Fitting a nanobody to an ASCH domain protein

An aspartate, set beside a glutamate in a loop, marked the binding site on an ASCH domain-containing protein from Candidatus Pacearchaeota. Nearby lay a largely hydrophobic stretch of leucine, valine and isoleucine. All structures and binding effects described here were predicted by computation, and none was measured.

The target sequence was: MKIKSSKPIGKIVKGDKMKVNGKELVVDAHYVFEDYKTTKEMLIELYDPKAKEDAGDFQLRYFDDQVEDTIKFYELKVIVYEDVEIKSLEW

The starting nanobody sequence was: QLQLVESGGGLVQAGGSMRLSCAASGSISNLRMGWHRQAPGKQRELVAAIYGERTHYDDSVKGRFTISRDNTKNTVYLQMNSLKVEDTAVYYCARMKRRRGRNYDYWGQGTQVTVSS

In silico complex, binder last:
Amino acid sequence: MKIKSSKPIGKIVKGDKMKVNGKELVVDAHYVFEDYKTTKEMLIELYDPKAKEDAGDFQLRYFDDQVEDTIKFYELKVIVYEDVEIKSLEW
Amino acid sequence: QLQLVESGGGLVQAGGSMRLSCAASGSISNLRMGWHRQAPGKQRELVAAIYGERTHYDDSVKGRFTISRDNTKNTVYLQMNSLKVEDTAVYYCARMKRRRGRNYDYWGQGTQVTVSS
């Protein structure tokens, strides 16, 4: 997995852009999904501004103490977010 | 706004079959569509959803119900087999809009399905 970052992932906010597997996505929200005492699972909601109708709904999820080792990418299929392999990630 | 009209409900004996239809006023080919149901005194629940070639089913109906669609007729179907008394509900065709992490679902008028023992 190739990662390029311009700032700490924790500083990503609504309106920022991220590129995942070469696809340019826009951040819609960034929040704590689940809080465990020693770590937090974070969730970034992403959308493809060029997608038609109902397509282009994605998430990144990561644990904030081990970002590169835990980050996962999801695409909304029907009503469930399903895992997509990350080959490249940039913000 | 897309209009949704359900039809095909009625009375059926347990173990029987019924097919519901949902006529949409426009194209559904790029839309998430589904069926929800609400029994008296219960919360509305998702039954089945379809998007492109992919489907999703509630565990209570897997293997018994099949969602499908005909994009040329702008119609969504729910084939219900092996019906049980607990399937009795008003069934709603739904446009299951997902927009930037939020659900903006809306429904037609509903069609009553009554399963008698």

Residues were numbered sequentially along each chain, without an antibody numbering scheme. The binder's CDR1 loop met the acidic pair, target Glu53 and Asp54, while CDR2 and CDR3 shared the stretch from target Leu76 to Ile79. Each design was made from the best one so far, called the parent.

The first design had threonine in place of Asn30 in CDR1 and alanine in place of Tyr51 in CDR2. The asparagine had rested against target Glu53, and the tyrosine against target Asp54 and Val78, with a hydrogen bond to the Ala55 backbone. The predicted outcome was a loss of binding. No reliable bound arrangement emerged. Removing the ring may have left a gap, but the two changes could not be separated.

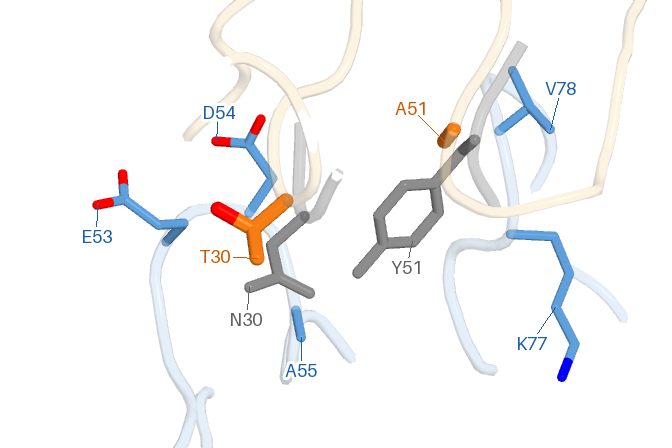
Binder Ala51 and Thr30 near target Glu53, Asp54, Ala55 and Val78, with old side chains gray, new ones orange and target residues blue. Here and below, any dashes link polar atoms that lie close in one sampled model; the description keeps to bonds found in a majority of the models.

The second design put lysine in place of Leu31, a CDR1 residue that had lain against target Glu53. The computed verdict was that the change stabilized binding. The lysine formed a salt bridge with that glutamate, whose negative charge probably suited an amine better than a hydrocarbon. This design became the parent.

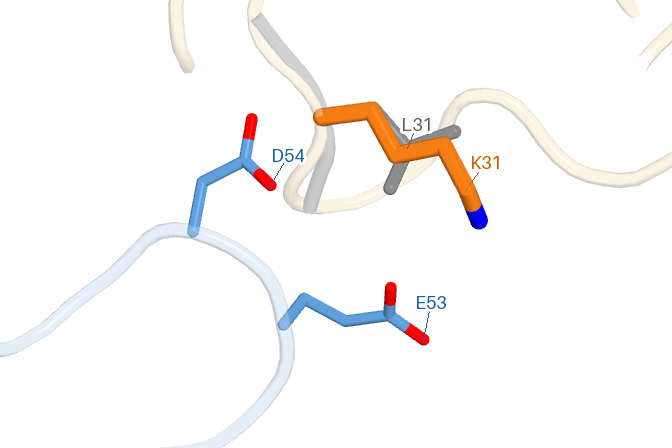
Lysine in place of binder Leu31, with target Glu53 and Asp54.

Next came tyrosine in place of both His56 in CDR2 and Asp105 in CDR3. The histidine had touched target Val78 and Ile79, while the aspartate had no lasting partner on the target. Judged against the parent, the modelled hold was looser. Binder Tyr56 also reached target Val80, Tyr105 made no steady contact, and binder Arg98 gained a salt bridge to target Glu45 and a hydrogen bond to target Tyr81. These added contacts did not explain the loss.

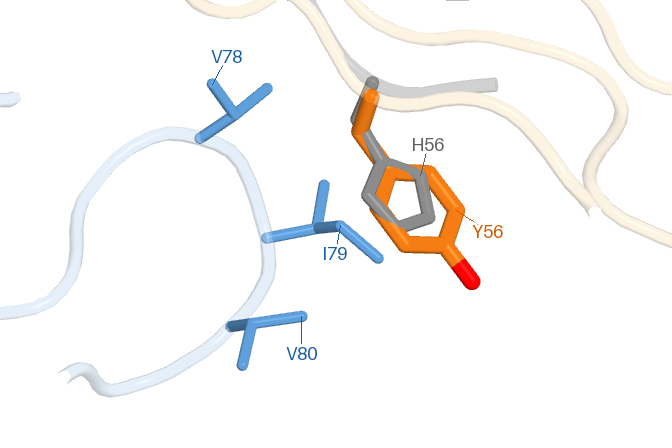
Tyrosine in place of binder His56, with target Val78, Ile79 and Val80.

Serine was then tried in place of Arg54, a CDR2 residue that had leaned on target Lys77 despite their shared positive charge. The result was no real change in predicted binding. The serine only grazed target Val78, and binder Gly101 gained a backbone hydrogen bond to target Asp57. Relief of repulsion may have offset the lost packing. The parent kept its arginine.

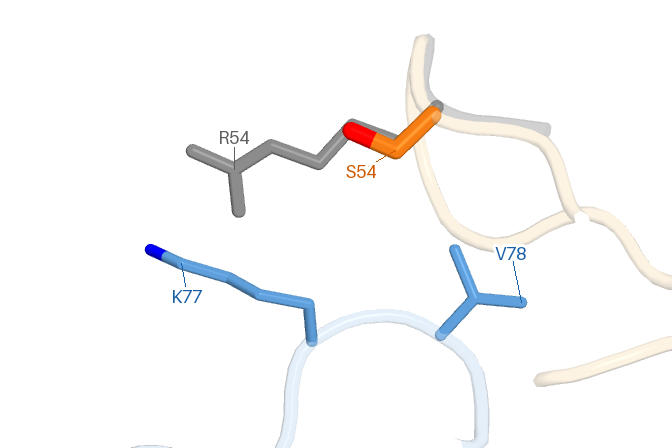
Serine in place of binder Arg54, with target Lys77 and Val78.

Another design had phenylalanine in place of Gly101 in CDR3, which had brushed target Glu45, Asp57 and Tyr81. The change was predicted to be strongly destabilizing for binding. The ring settled against target Tyr31, while binder Arg100 lost its contact with target Tyr47. The loop may have needed the small size or flexibility of glycine to sit well.

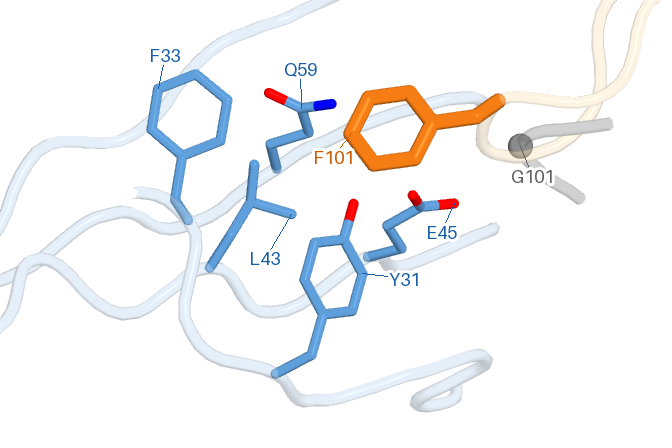
Phenylalanine in place of binder Gly101, with the old binder laid onto the new pose beside target Tyr31, Phe33 and Glu45.

Threonine in place of Asn30 was next paired with tryptophan in place of Asn103 in CDR3. Binder Asn30 had touched target Glu53 and shared a backbone hydrogen bond with target Asp54, whereas Asn103 had no steady contact. Compared with the parent, the predicted hold was firmer. The threonine hydrogen-bonded to target Glu53, and the tryptophan covered target Leu76 and Ile79. Binder Lys31 now packed against that glutamate, binder Arg95 formed a salt bridge with it, and binder Arg98 hydrogen-bonded to target Tyr81. Both hydrophobic burial and polar pairing could have helped, so neither change could take sole credit. This design became the parent, carrying Thr30, Lys31 and Trp103.

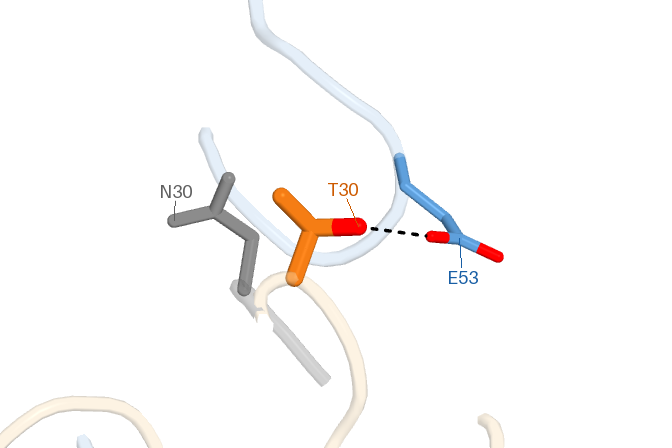
Threonine in place of binder Asn30, with target Glu53.

The following design had tyrosine in place of Arg32 and aspartate in place of Gly101. The arginine, in CDR1, had hydrogen-bonded to the target backbone at Asp54, Leu76, Lys77 and Val78. It had also touched target Leu76 and bonded to Asp54 through its own backbone, while the glycine had skimmed target Glu45. The computed outcome was a large loss of binding. The nanobody could not be placed with confidence. Tyrosine probably could not reproduce the arginine's bonds, and the aspartate may have been repelled by nearby target acids.

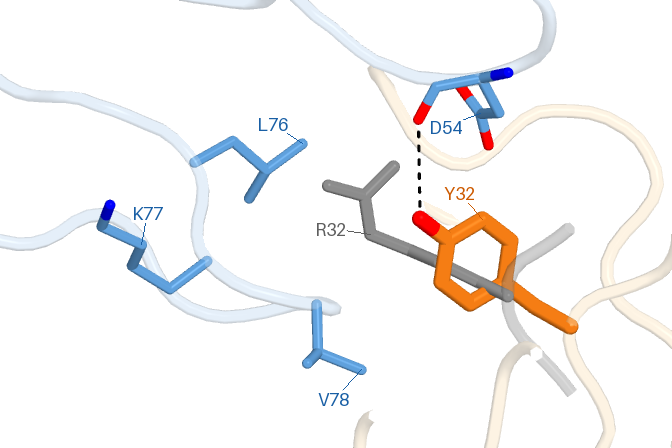
Tyrosine in place of binder Arg32, with target Asp54, Leu76, Lys77 and Val78.

Methionine in place of Arg32 was combined with tyrosine in place of Arg98. The first arginine had bonded to the target backbone, and the second, in CDR3, had touched target Leu76 and hydrogen-bonded to Tyr81. The pair was predicted to destabilize binding severely. No dependable complex was obtained. Methionine is long and flexible but has no side-chain hydrogen bond donor, a plausible cause, although the tyrosine may have contributed.

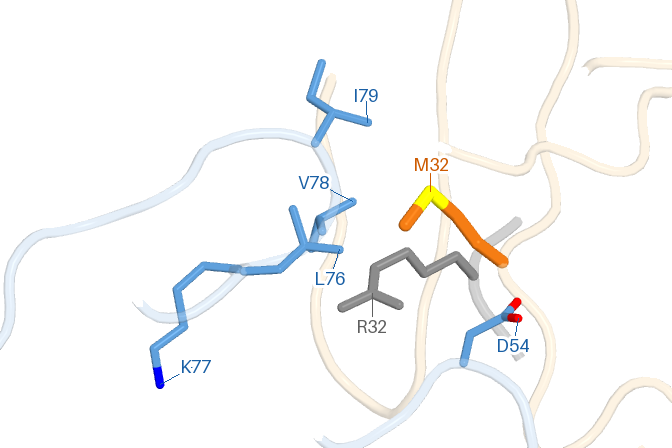
Methionine in place of binder Arg32, with target Asp54 and Leu76 through Ile79.

Leucine was then put in place of Arg98 alone, the binder's partner for target Leu76 and Tyr81. Relative to the parent, the modelled grip was looser. The leucine touched both residues but could not keep the hydrogen bond to the tyrosine, and binder Trp103 lost contact with target Leu76. Hydrophobic packing alone seemed insufficient here.

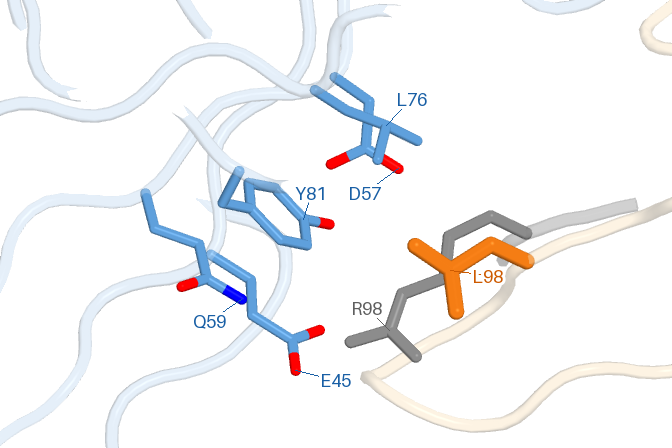
Leucine in place of binder Arg98, with target Glu45, Leu76 and Tyr81.

Histidine in place of Arg32 was the only change in the next design, at the residue that had linked the backbone of target Asp54 with that of Leu76 through Val78. The expected outcome was a large loss of binding. No trustworthy bound structure emerged. This change isolated the importance of the arginine, and histidine, shorter and mostly uncharged, probably could not span the two segments.

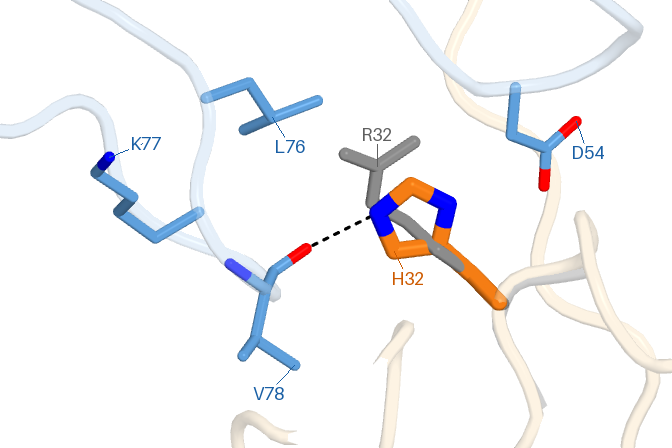
Histidine in place of binder Arg32, with target Asp54, Leu76, Lys77 and Val78.

A further design had proline in place of Arg32 and valine in place of Tyr51. Both old residues had contacted target Asp54 and Val78. The computed verdict was strongly destabilizing for binding. The nanobody's position on the target was left uncertain. Proline lacks both the arginine's side-chain donors and a backbone amide hydrogen, which could account for the loss, while the effect of valine remained unknown.

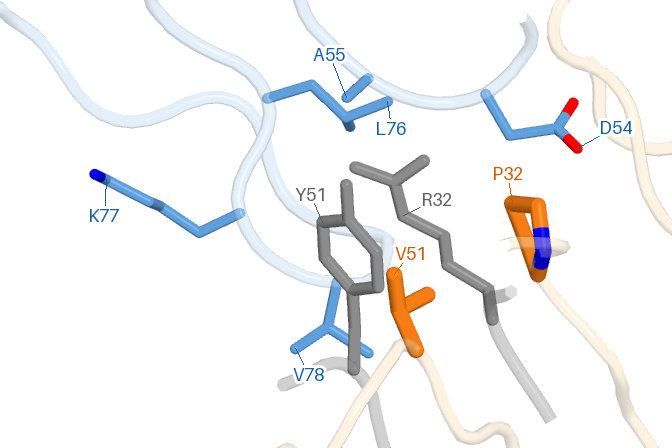
Proline in place of binder Arg32 and valine in place of Tyr51, with target Asp54, Ala55 and Val78.

Alanine in place of Arg32 then came with tyrosine in place of Gly101, replacing the partner of the target backbone and a glancing neighbor of target Glu45. Judged against the parent, the predicted hold was looser. Neither new residue made a steady contact, and the nanobody shifted. Binder Tyr51 moved its hydrogen bond from the backbone of target Ala55 to that of Asp54, and both it and binder Lys31 lost packing on the acidic loop. Binder Arg54 gained a salt bridge to target Glu75, and binder His56 reached target Val80, which perhaps compensated in part.

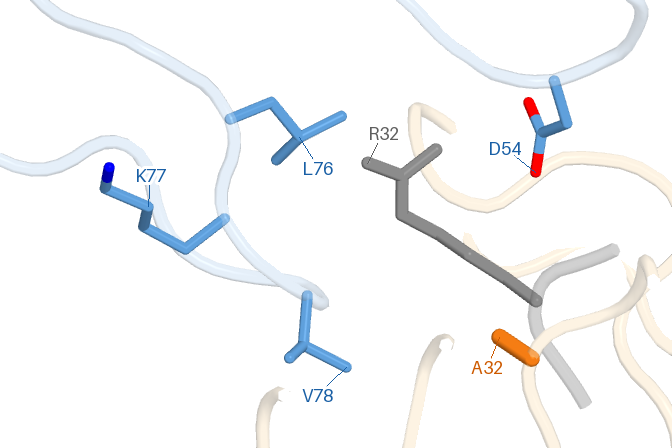
Alanine in place of binder Arg32, with target Asp54, Leu76, Lys77 and Val78.

Asparagine was next put in place of Lys31, which had lain along target Glu53 and formed a salt bridge with it. The outcome was a large loss of predicted binding. The asparagine hydrogen-bonded to target Glu53 and Asp54, but a short, neutral amide was apparently a poor substitute for the reach and charge of lysine.

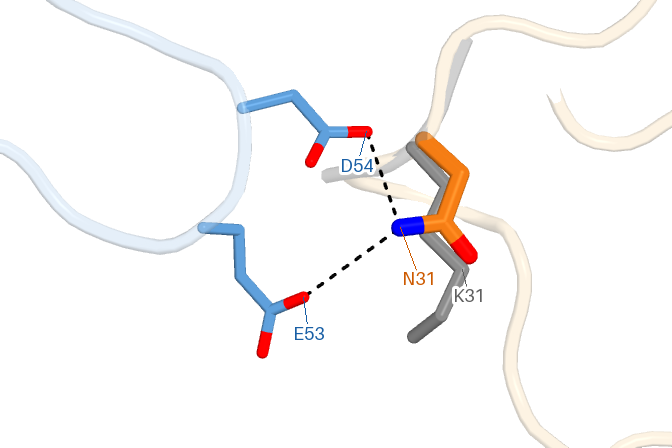
Asparagine in place of binder Lys31, with target Glu53 and Asp54.

Asparagine in place of Lys31 was also combined with tyrosine in place of His56. The lysine had paired with target Glu53, and the histidine had rested on target Val78 and Ile79. Together the changes were predicted to destabilize binding greatly. The asparagine hydrogen-bonded to target Asp54, the tyrosine kept the histidine's contacts, and binder Arg32 gained packing on target Val78. The missing lysine was probably enough to explain the result.

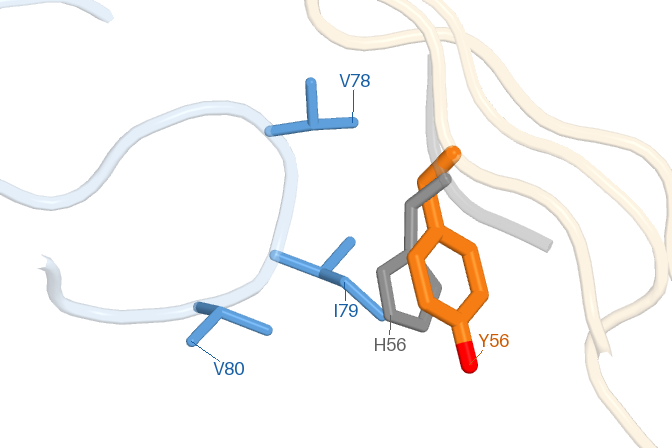
Tyrosine in place of binder His56, with target Val78, Ile79 and Val80.

The next design had leucine in place of Tyr51, which had touched target Asp54 and Val78 and hydrogen-bonded to the Ala55 backbone. Compared with the parent, the computed hold was firmer. The leucine kept only the contact with target Asp54, to which binder Thr30 gained a backbone hydrogen bond. Binder Arg32 now packed against target Asp54 and Val78, giving up its contacts with Leu76 and Lys77. A smaller but still substantial side chain may have let CDR1 settle against the acidic loop. This design became the parent.

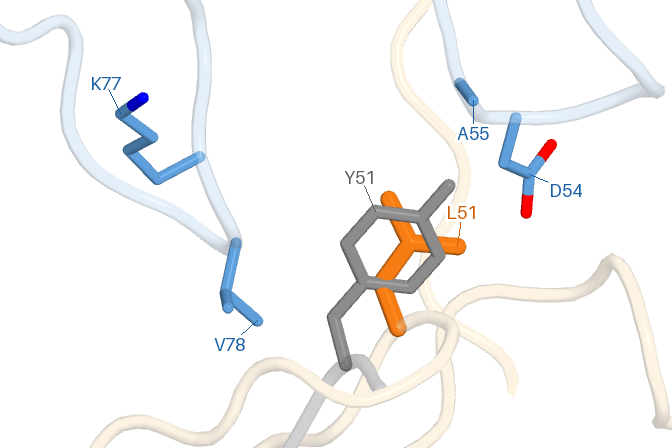
Leucine in place of binder Tyr51, with target Asp54, Ala55, Lys77 and Val78.

Leucine in place of Lys31 was then paired with glycine in place of Leu51. The old residues had contacted target Glu53 and Asp54, respectively. The modelled outcome was a large loss of binding. Binder Leu31 touched the glutamate without a salt bridge, and the glycine scarcely reached target Val78. Binder Thr30 lost its hydrogen bonds to the acidic loop and binder Arg54 its salt bridge to target Glu75, although binder Gly101 gained a backbone bond to target Glu45. Lost charge and lost bulk may both have mattered.

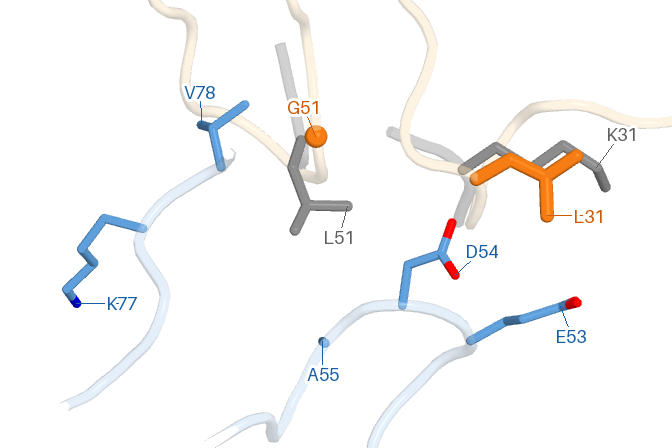
Leucine in place of binder Lys31 and glycine in place of Leu51, with target Glu53, Asp54 and Val78.

Another design had tyrosine in place of Lys31, the partner of target Glu53, and asparagine in place of Arg98, the partner of target Leu76 and Tyr81. The predicted effect on binding was strongly destabilizing. The new tyrosine only brushed target Asp54, and the asparagine kept the hydrogen bond to target Tyr81 without the packing. Binder Thr30 lost its bond to target Glu53, and binder Arg32 moved its packing from target Asp54 and Val78 to Leu76. Loss of the lysine's charge was again a likely cause, though not an isolated one.

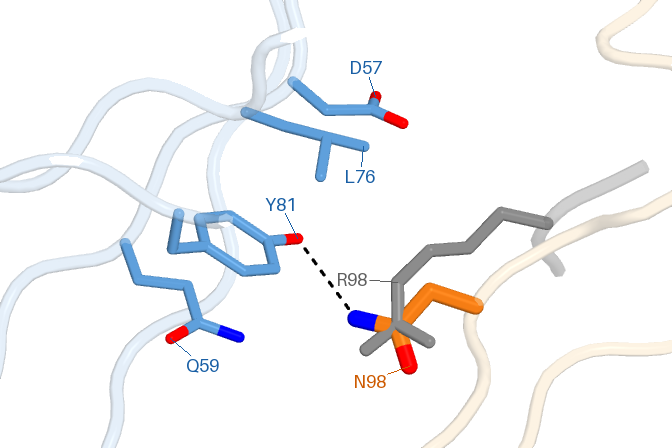
Asparagine in place of binder Arg98, with target Asp57, Gln59, Leu76 and Tyr81.

Tryptophan was tried in place of Ile50, a CDR2 residue in faint contact with target Val78. Judged against the parent, the predicted hold was far looser. No convincing bound arrangement was found, so contacts offered no explanation. The bulky ring may have crowded the interface or distorted CDR2.

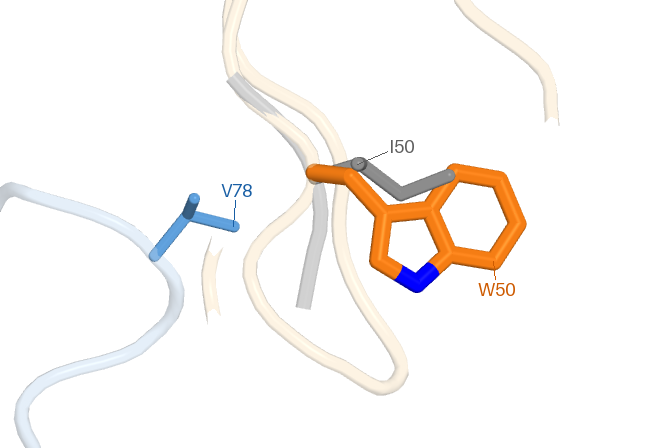
Tryptophan in place of binder Ile50, laid onto the parent's pose beside target Val78.

The best design overall carried Thr30, Lys31, Leu51 and Trp103. It was predicted to bind far better than the starting nanobody, and its interface was modelled with confidence.

Its sequence was: QLQLVESGGGLVQAGGSMRLSCAASGSISTKRMGWHRQAPGKQRELVAAILGERTHYDDSVKGRFTISRDNTKNTVYLQMNSLKVEDTAVYYCARMKRRRGRWYDYWGQGTQVTVSS

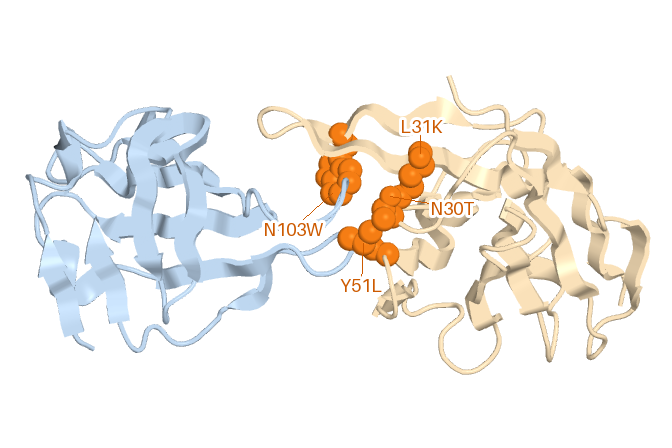
The whole final complex, with the target pale blue, the binder pale orange and the side chains that differ from the start as orange spheres.

The predictions favored a binder that met target Glu53 and Asp54 with positive charge and hydrogen bonds. Binder Lys31 and Arg95 supplied the salt bridges, with Thr30 bonding alongside them, and Arg32 linked the backbones of target Asp54 and Val78. Every design that replaced Lys31 or Arg32 lost predicted binding. At binder position 51, leucine was preferred to tyrosine, while smaller residues were tried only alongside other changes.

Along the target's hydrophobic stretch, the favored design placed binder His56 on Val78 and Ile79, with binder Trp103 and framework Leu46 also covering Ile79. Binder position 98 did best with arginine, long enough to pack against target Leu76 and Tyr81 and polar enough to hydrogen-bond to the latter. The predictions argued against neutral residues at binder positions 31 and 32, leucine at 98, and large rings at 50 or 101, where little contact with the target did not mean there was room to spare.